The target is a DUF4258 domain-containing protein from Planctomycetota: MIDATIIWDLEDDPEGNVQHLAEHGITVEEAEEVLRDPRSRTGRSRRTGRPQVFGSTSTGKFITVIWEEVLDDPRTIYPVTAYEVPPPQGRKR

The starting binder is an antibody Fv: VH: QVQLVQSGAEVKKPGASVKVSCKGSGYIFRFAEFHWVRQAPGQRLEWIGEIREHNGKTRYNQKFKGRVTLTVDISASTAYMELSSLRSEDTAVYYCARFSIRDIGQMIWGQGTLVTVSS VL: DVVMTQSPLSLPVTPGEPASISCRSSQSVLDNSGISFLNWYLQKPGQSPQLLIYGASNRFSGVPDRFSGSGSGTDFTLKISRVEAEDVGVYYCMQLLELPFTFGQGTKVEIK

Folding the sequences together gives this model.
Amino acid sequence: MIDATIIWDLEDDPEGNVQHLAEHGITVEEAEEVLRDPRSRTGRSRRTGRPQVFGSTSTGKFITVIWEEVLDDPRTIYPVTAYEVPPPQGRKR
Amino acid sequence: QVQLVQSGAEVKKPGASVKVSCKGSGYIFRFAEFHWVRQAPGQRLEWIGEIREHNGKTRYNQKFKGRVTLTVDISASTAYMELSSLRSEDTAVYYCARFSIRDIGQMIWGQGTLVTVSS
Amino acid sequence: DVVMTQSPLSLPVTPGEPASISCRSSQSVLDNSGISFLNWYLQKPGQSPQLLIYGASNRFSGVPDRFSGSGSGTDFTLKISRVEAEDVGVYYCMQLLELPFTFGQGTKVEIK
């Protein structure tokens, strides 16, 4: 579970993270659902070293969300990207 | 479209330092990374390091750690690479490249900066 | 470090012929999300490298469809279905999963 303030750009911002996630078919609600779910598995992106979470949405997707840490106090994160990924072998949800 | 424009060629003596600039334009996402790569004559391309635009966090190839410093000026959309204690084997074309975590695996390169180190 | 090995290192071609370039990594470049972090670049004479293929198989915008990439994990191939004169230069594969990011030796494609 991610205990932080989450920054979302305006819905109509063509350069913003809301639009970017929408290009991948992921809603803000789906991303927040996975970020807040204590069952979601956290880790680090191998490529960038950025924090990353994996989890299931109530809409039937298995996704990853990658974010940047922006501020420490209050802890504030910016979701940069999210996308659907293959579920783990032996599905746990 | 993203463009990266680097500073002009440099001629340096051994022991000096060089600072190469890389100015981005277009729709540069501020959570992007600038990467630096060099190409010496007859050698492989070598990755030097990266810097995150928004917070200046760096990752370096260990081969260059201690001699290279990467910085960024967010207000000018410009990344910098400084290489110190230059040797003749540092003669190469130095490239900057932009990588965005939104663009899976994509990297766009600047035009290159020739740095010549000779006595 | 992940070692990237290209074959052949020199590839003379006649225009209109196909060309094929192999790249092998010393360890898998497939990440947990199922993406192979393997790019192909062309460096034309006197120019900077330009992206052709990303994620092993995806053509970058504006790249002609005669270029295709395939492979996963450790073994990758770039194919040019019919080489044109403008395709001459040095082709590089690059892995960008593990630090330091590393390149193949390059394959020089030239008209014979």
């Amino acid at each position: 579970m991610i205990d932080a303030t989450i920054i979302w750009d305006l819905e109509d911002d063509p350069e913003g993270n809301v639009q970017h996630l929408a290009e991948h078919g992921i809603t803000v609600e789906e991303a927040e659902e996975v970020l807040r779910d204590p069952r979601s598995r956290t880790g680090r992106s191998r490529r960038t070293g950025r924090p990353q979470v994996f989890g299931s949405t109530s809409t039937g997707k298995f996704i990853t969300v990658i974010w940047e840490e922006v501020l420490d106090d209050p802890r504030t994160i910016y979701p940069v990207t999210a996308y659907e990924v293959p579920p783990p072998q032996g599905r746990k949800r | 479209q993203v463009q990266l424009v680097q500073s002009g060629a440099e001629v340096k003596k051994p022991g000096a330092s060089v600072k190469v600039s890389c100015k981005g334009s277009g729709y540069i996402f501020r959570f992007a990374e600038f990467h630096w790569v060099r190409q010496a004559p007859g050698q492989r391309l070598e990755w030097i390091g990266e810097i995150r635009e928004h917070n200046g966090k760096t990752r370096y190839n260990q081969k260059f750690k201690g001699r290279v410093t990467l910085t960024v000026d967010i207000s000018a959309s410009t990344a910098y690479m400084e290489l110190s204690s230059l040797r003749s084997e540092d003669t190469a074309v130095y490239y900057c490249a932009r990588f965005s975590i939104r663009d899976i695996g994509q990297m766009i390169w600047g035009q290159g900066t020739l740095v010549t180190v000779s006595s | 470090d992940v070692v990237m090995t290209q074959s052949p290192l020199s590839l003379p071609v006649t225009p209109g012929e196909p060309a094929s370039i192999s790249c092998r990594s010393s360890q898998s470049v497939l990440d947990n999300s199922g993406i192979s972090f393997l790019n192909w670049y062309l460096q034309k004479p006197g120019q900077s490298p330009q992206l052709l293929i990303y994620g092993a198989s995806n053509r970058f915008s504006g790249v002609p469809d005669r270029f295709s990439g395939s492979g996963s994990g450790t073994d990758f191939t770039l194919k040019i279905s019919r080489v044109e004169a403008e395709d001459v230069g040095v082709y590089y594969c690059m892995q960008l999963l593990e630090l330091p990011f590393t390149f193949g030796q390059g394959t020089k494609v030239e008209i014979k």

Binder residues carry H: (heavy) or L: (light), and target residues have no prefix. Numbering is sequential along each chain. All structures and effects on binding are computed, not measured.

The site has two characters. R46, R47 and R50 form a basic patch around T48, met by L:E98, H:F99, H:E33 and H:I101. Y78, V80 and Y83 offer aromatic and aliphatic surface to H:F29, H:F31 and L:I35. Each variant is built on the parent, the best design so far.

## Variant 1: H:52, H:59, L:97

Introducing R to Q at position H:52, R to D at H:59 and L to F at L:97 is predicted to leave binding intact. H:52 loses its salt bridge to E68, and both heavy positions lose hydrogen bonds to the target backbone. L:F97 still packs against R46. New contacts, including H:I104 with H24, may compensate. A tie leaves the parent unchanged.

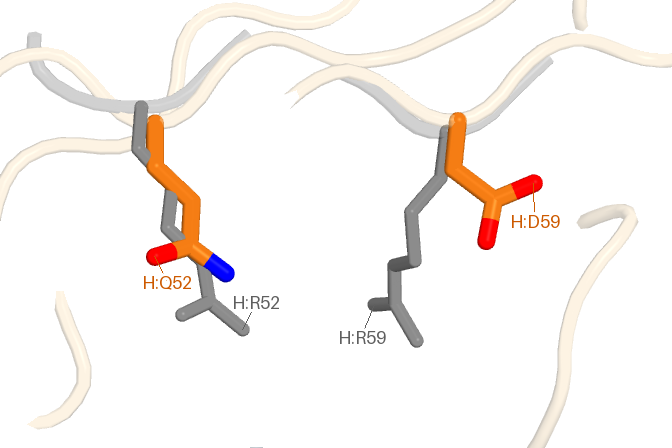
R to Q at H:52 and R to D at H:59, old binder overlaid on the new pose, with old side chains gray, new ones orange and target residues (none close enough here) blue. In every panel, a dashed line is a polar contact in that particular model; the discussion ignores those that don't recur across predictions.

## Variant 2: H:54, H:101, H:102

The variant with H to K at position H:54, I to V at H:101 and R to S at H:102 is expected to perform on par with the parent. All three positions now only graze the target, and the hydrogen bonds from H:102 to E15, Y78 and V80 vanish. The contacts do not explain this tolerance.

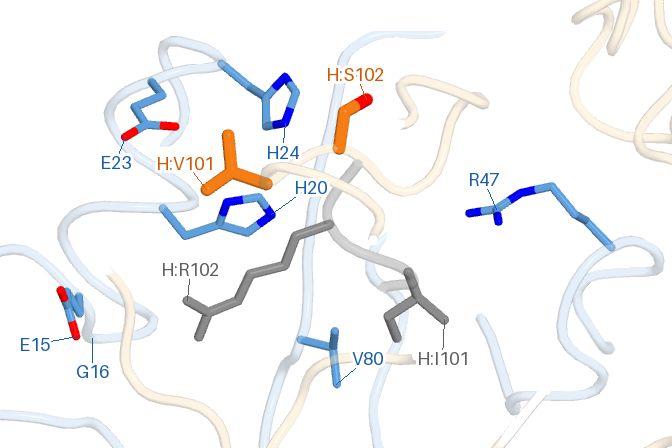
R to S at H:102 and I to V at H:101, with H20, H24, R47 and V80.

## Variant 3: H:31, L:35, L:96

For F to R at position H:31, I to L at L:35 and L to T at L:96, predicted binding is down. In the parent, H:F31 lies against E68, V70 and Y78, L:I35 meets Y83, and L:L96 brushes R47. The variant cannot be placed reliably. Trading a packed ring for a charge may be costly, but that mutation is not isolated.

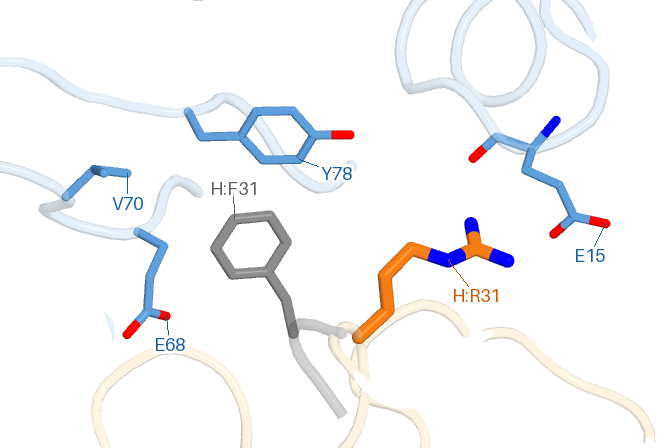
F to R at H:31, overlaid on the parent's pose, with E68, V70 and Y78.

## Variant 4: H:29

The binder bearing F to L at position H:29 performs like the parent in the model. The smaller leucine loses the ring's contacts with Y78 and V80, suggesting that this packing is dispensable.

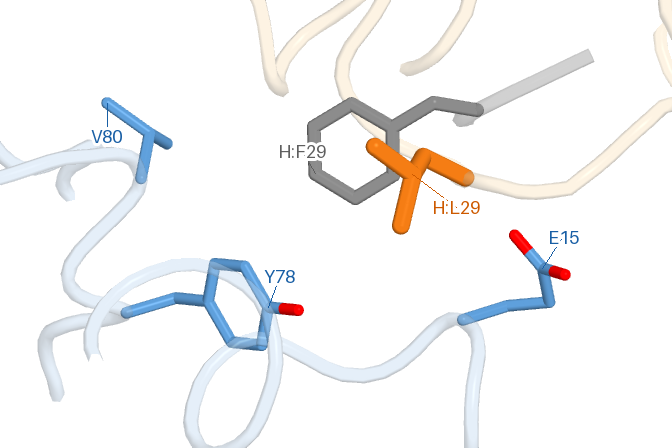
F to L at H:29, with E15, Y78 and V80.

## Variant 5: H:52, H:102, L:96

Relative to the parent, R to H at position H:52, R to L at H:102 and L to W at L:96 make a poorer predicted binder. No trustworthy pose emerges. Both arginines make polar contacts in the parent, yet each is replaced without penalty in variant 1 or 2. Their joint loss, these particular replacements or a bulky tryptophan near R47 could be responsible.

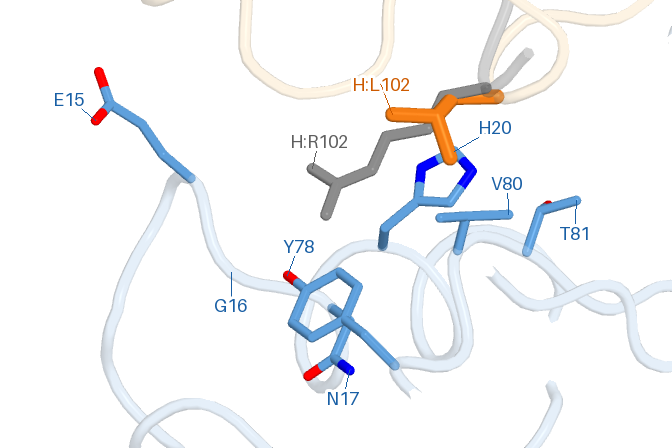
R to L at H:102, with E15, H20, Y78 and V80.

## Variant 6: L:33

Introducing S to R at position L:33 is predicted to preserve binding. Both side chains rest against Y83, and the added charge finds no salt bridge.

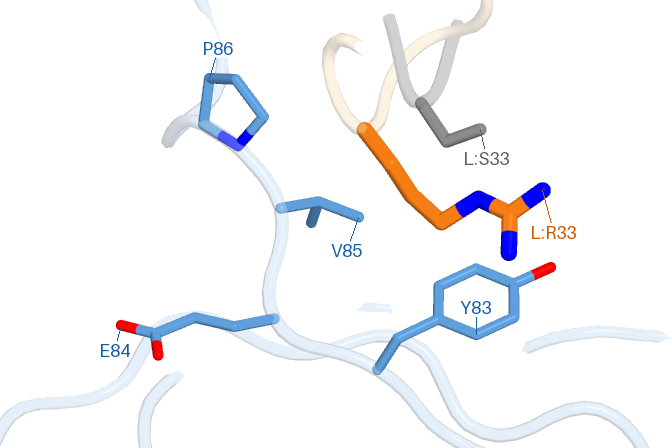
S to R at L:33, with Y83, E84 and V85.

## Variant 7: L:37

The variant with F to Y at position L:37 is computed to match the parent. Either ring packs against R47, and the hydroxyl adds no hydrogen bond to the target.

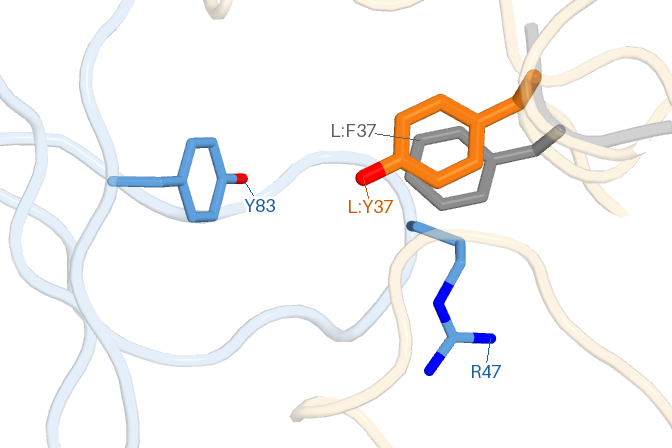
F to Y at L:37, with R47 and Y83.

## Variant 8: H:101

For I to L at position H:101, predicted binding is flat. Leucine keeps V80 but releases T48 and R50. Nearby, H:R102 loses hydrogen bonds to Y78 and V80, while H:I104 reaches H24. Isoleucine's exact shape appears unimportant.

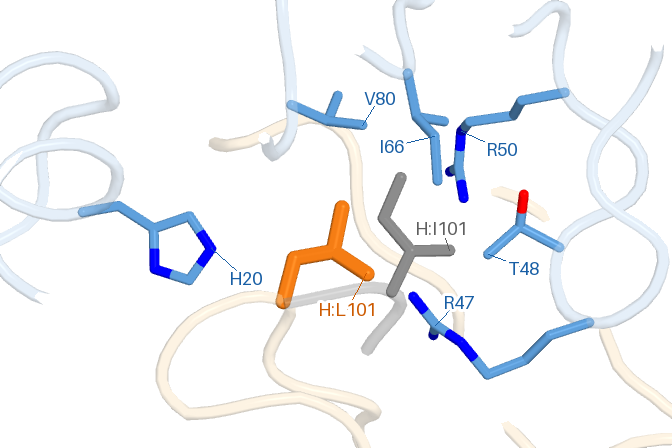
I to L at H:101, with T48, R50 and V80.

## Variant 9: H:33, H:52, H:101

The binder bearing E to Q at position H:33, R to Q at H:52 and I to Q at H:101 is predicted to underperform the parent. Its pose is uncertain. Neutral glutamine cannot reproduce the salt bridges from H:E33 to R50 or H:R52 to E68. Since variant 1 tolerates H:Q52, suspicion falls on the lost acid, lost packing at H:101, or the combination.

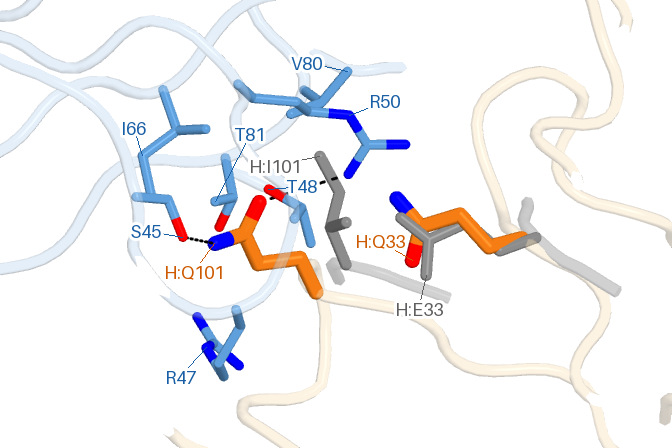
I to Q at H:101 and E to Q at H:33, with R47, T48 and R50.

## Variant 10: H:99

Relative to the parent, F to V at position H:99 gives an equivalent binder in the model. Valine loses the contact with R47, so a ring here seems optional.

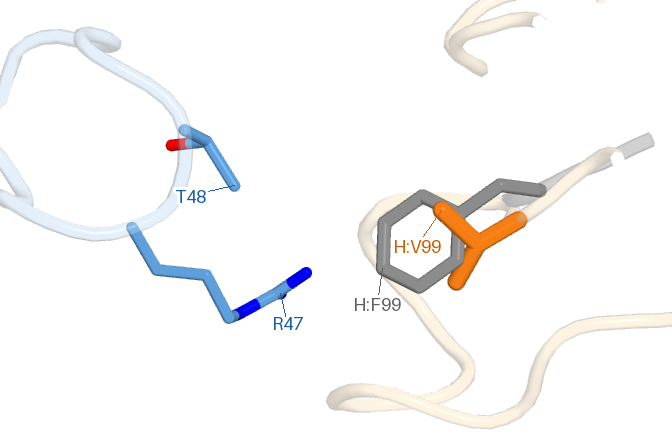
F to V at H:99, with R47 and T48.

## Variant 11: H:99, H:101, L:98

Introducing F to L at position H:99, I to E at H:101 and E to D at L:98 is predicted to raise binding greatly. H:L99 retains packing with R47, and L:D98 retains the salt bridge to R46. Where isoleucine offered only packing, H:E101 forms salt bridges to R47 and R50 and hydrogen bonds to S45 and T48. The backbones of H:F31 and H:S100 also gain hydrogen bonds to R50 and R47, respectively.

A carboxylate suits this cluster of positive charges and hydroxyls and probably drives the gain, although no variant tests it alone. All three mutations enter the new parent.

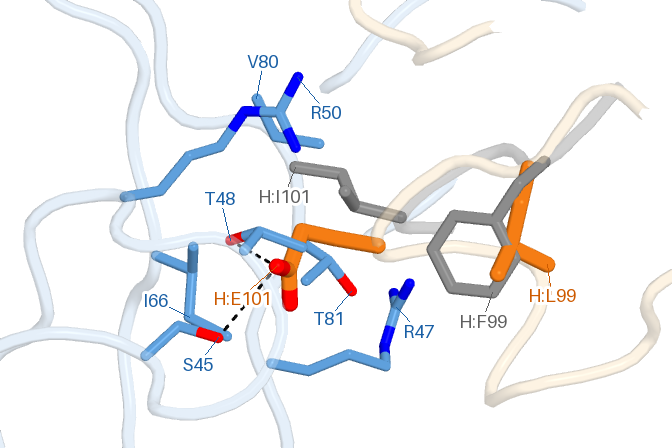
I to E at H:101 and F to L at H:99, with S45, R47, T48 and R50.

## Variant 12: H:59

The variant with R to Q at position H:59 is expected to perform on par with this parent. Glutamine gives up hydrogen bonds to the backbone of R47 and T48, perhaps offset by new contacts from H:I28 to E15 and H:R102 to V80. The arginine stays.

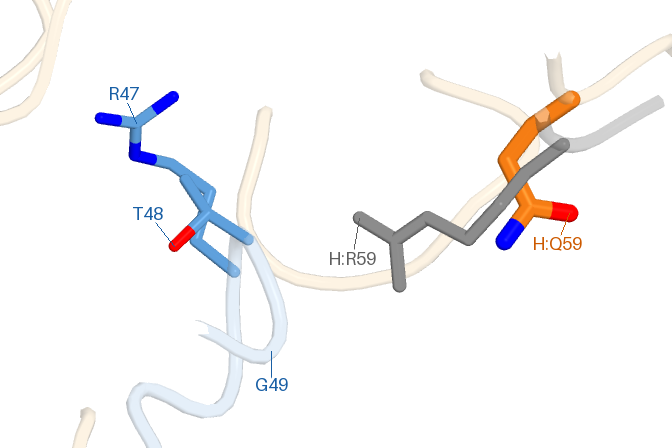
R to Q at H:59, with R47, T48 and G49.

## Variant 13: L:37

For F to R at position L:37, computed binding is level. The arginine leaves R47 and only skims Y83. Meanwhile H:E33 pairs with R47, which may make up for the missing ring. The parent stands.

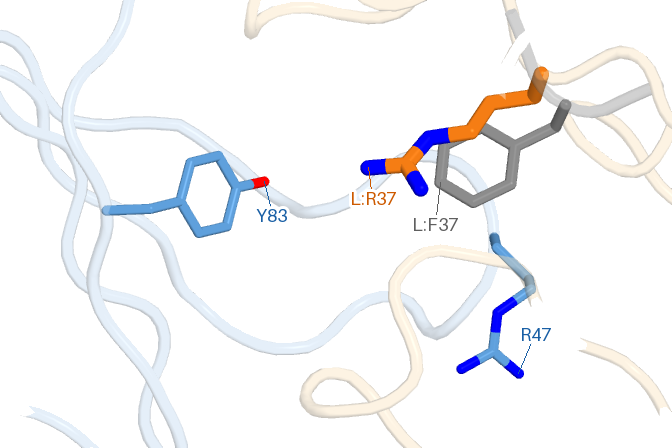
F to R at L:37, with R47 and Y83.

## Variant 14: H:52, H:53, H:104

The binder bearing R to K at position H:52, E to V at H:53 and I to P at H:104 is predicted to outperform the parent. H:K52 gives up arginine's bonds to T48 and E68 but escapes the like charge of R50. H:53 makes no lasting contact before or after, while H:P104 gains packing against Y83.

The pose shifts: H:R30 now pairs with E68, H:E33 pairs with R47, and H:F29 leaves Y78 and V80. Reduced repulsion and a stiffer loop may both help, but their shares cannot be separated. All three mutations are carried forward.

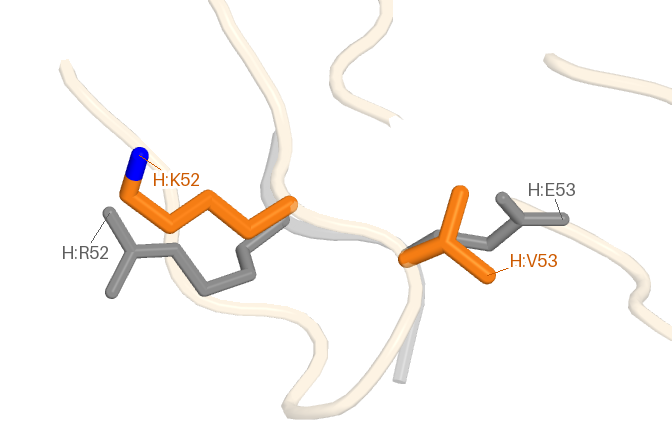
R to K at H:52 and E to V at H:53, old binder overlaid on the new pose, with no target residue in range.

## Variant 15: H:32

Relative to the parent, A to S at position H:32 makes a better predicted binder. Neither residue steadily touches the target, and packing is lost from L:F37 to R47 and from L:L97 to R46. The contacts leave the gain unexplained. The serine is kept.

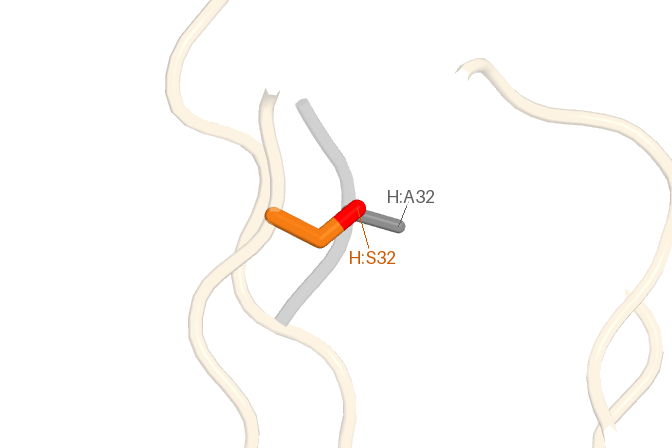
A to S at H:32, with no target residue near enough to draw.

## What the target wants

Variant 15 is the best design, predicted to bind far better than the start: VH: QVQLVQSGAEVKKPGASVKVSCKGSGYIFRFSEFHWVRQAPGQRLEWIGEIKVHNGKTRYNQKFKGRVTLTVDISASTAYMELSSLRSEDTAVYYCARLSERDPGQMIWGQGTLVTVSS VL: DVVMTQSPLSLPVTPGEPASISCRSSQSVLDNSGISFLNWYLQKPGQSPQLLIYGASNRFSGVPDRFSGSGSGTDFTLKISRVEAEDVGVYYCMQLLDLPFTFGQGTKVEIK

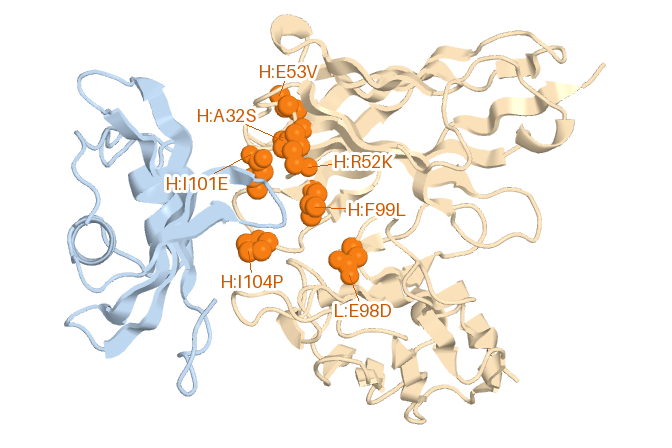
The final complex, target pale blue and binder pale orange, with mutated side chains as orange spheres.

The predictions favor acids facing the basic patch. In the confidently modelled final interface, H:E101 pairs with R50, H:E33 and H:E50 with R47, and L:D98 with R46. Nonpolar side chains suit the neighboring surface: H:F31 covers Y78 and V80, while H:P104 and L:I35 cover Y83. Arginine fits at H:30, opposite E68, and at H:102, where it hydrogen-bonds to Y78 and the backbone of E15 and V80. Serine is favored over alanine at H:32.

Positions H:29, H:59, H:99, L:33 and L:37 tolerate the single mutations tried. The predictions disfavor combinations that put a charge in place of the H:31 ring, remove the H:33 acid while placing glutamine at H:52 and H:101, or replace both H:R52 and H:R102 while enlarging L:96. These warnings apply to the combinations, since none of their mutations is tested alone.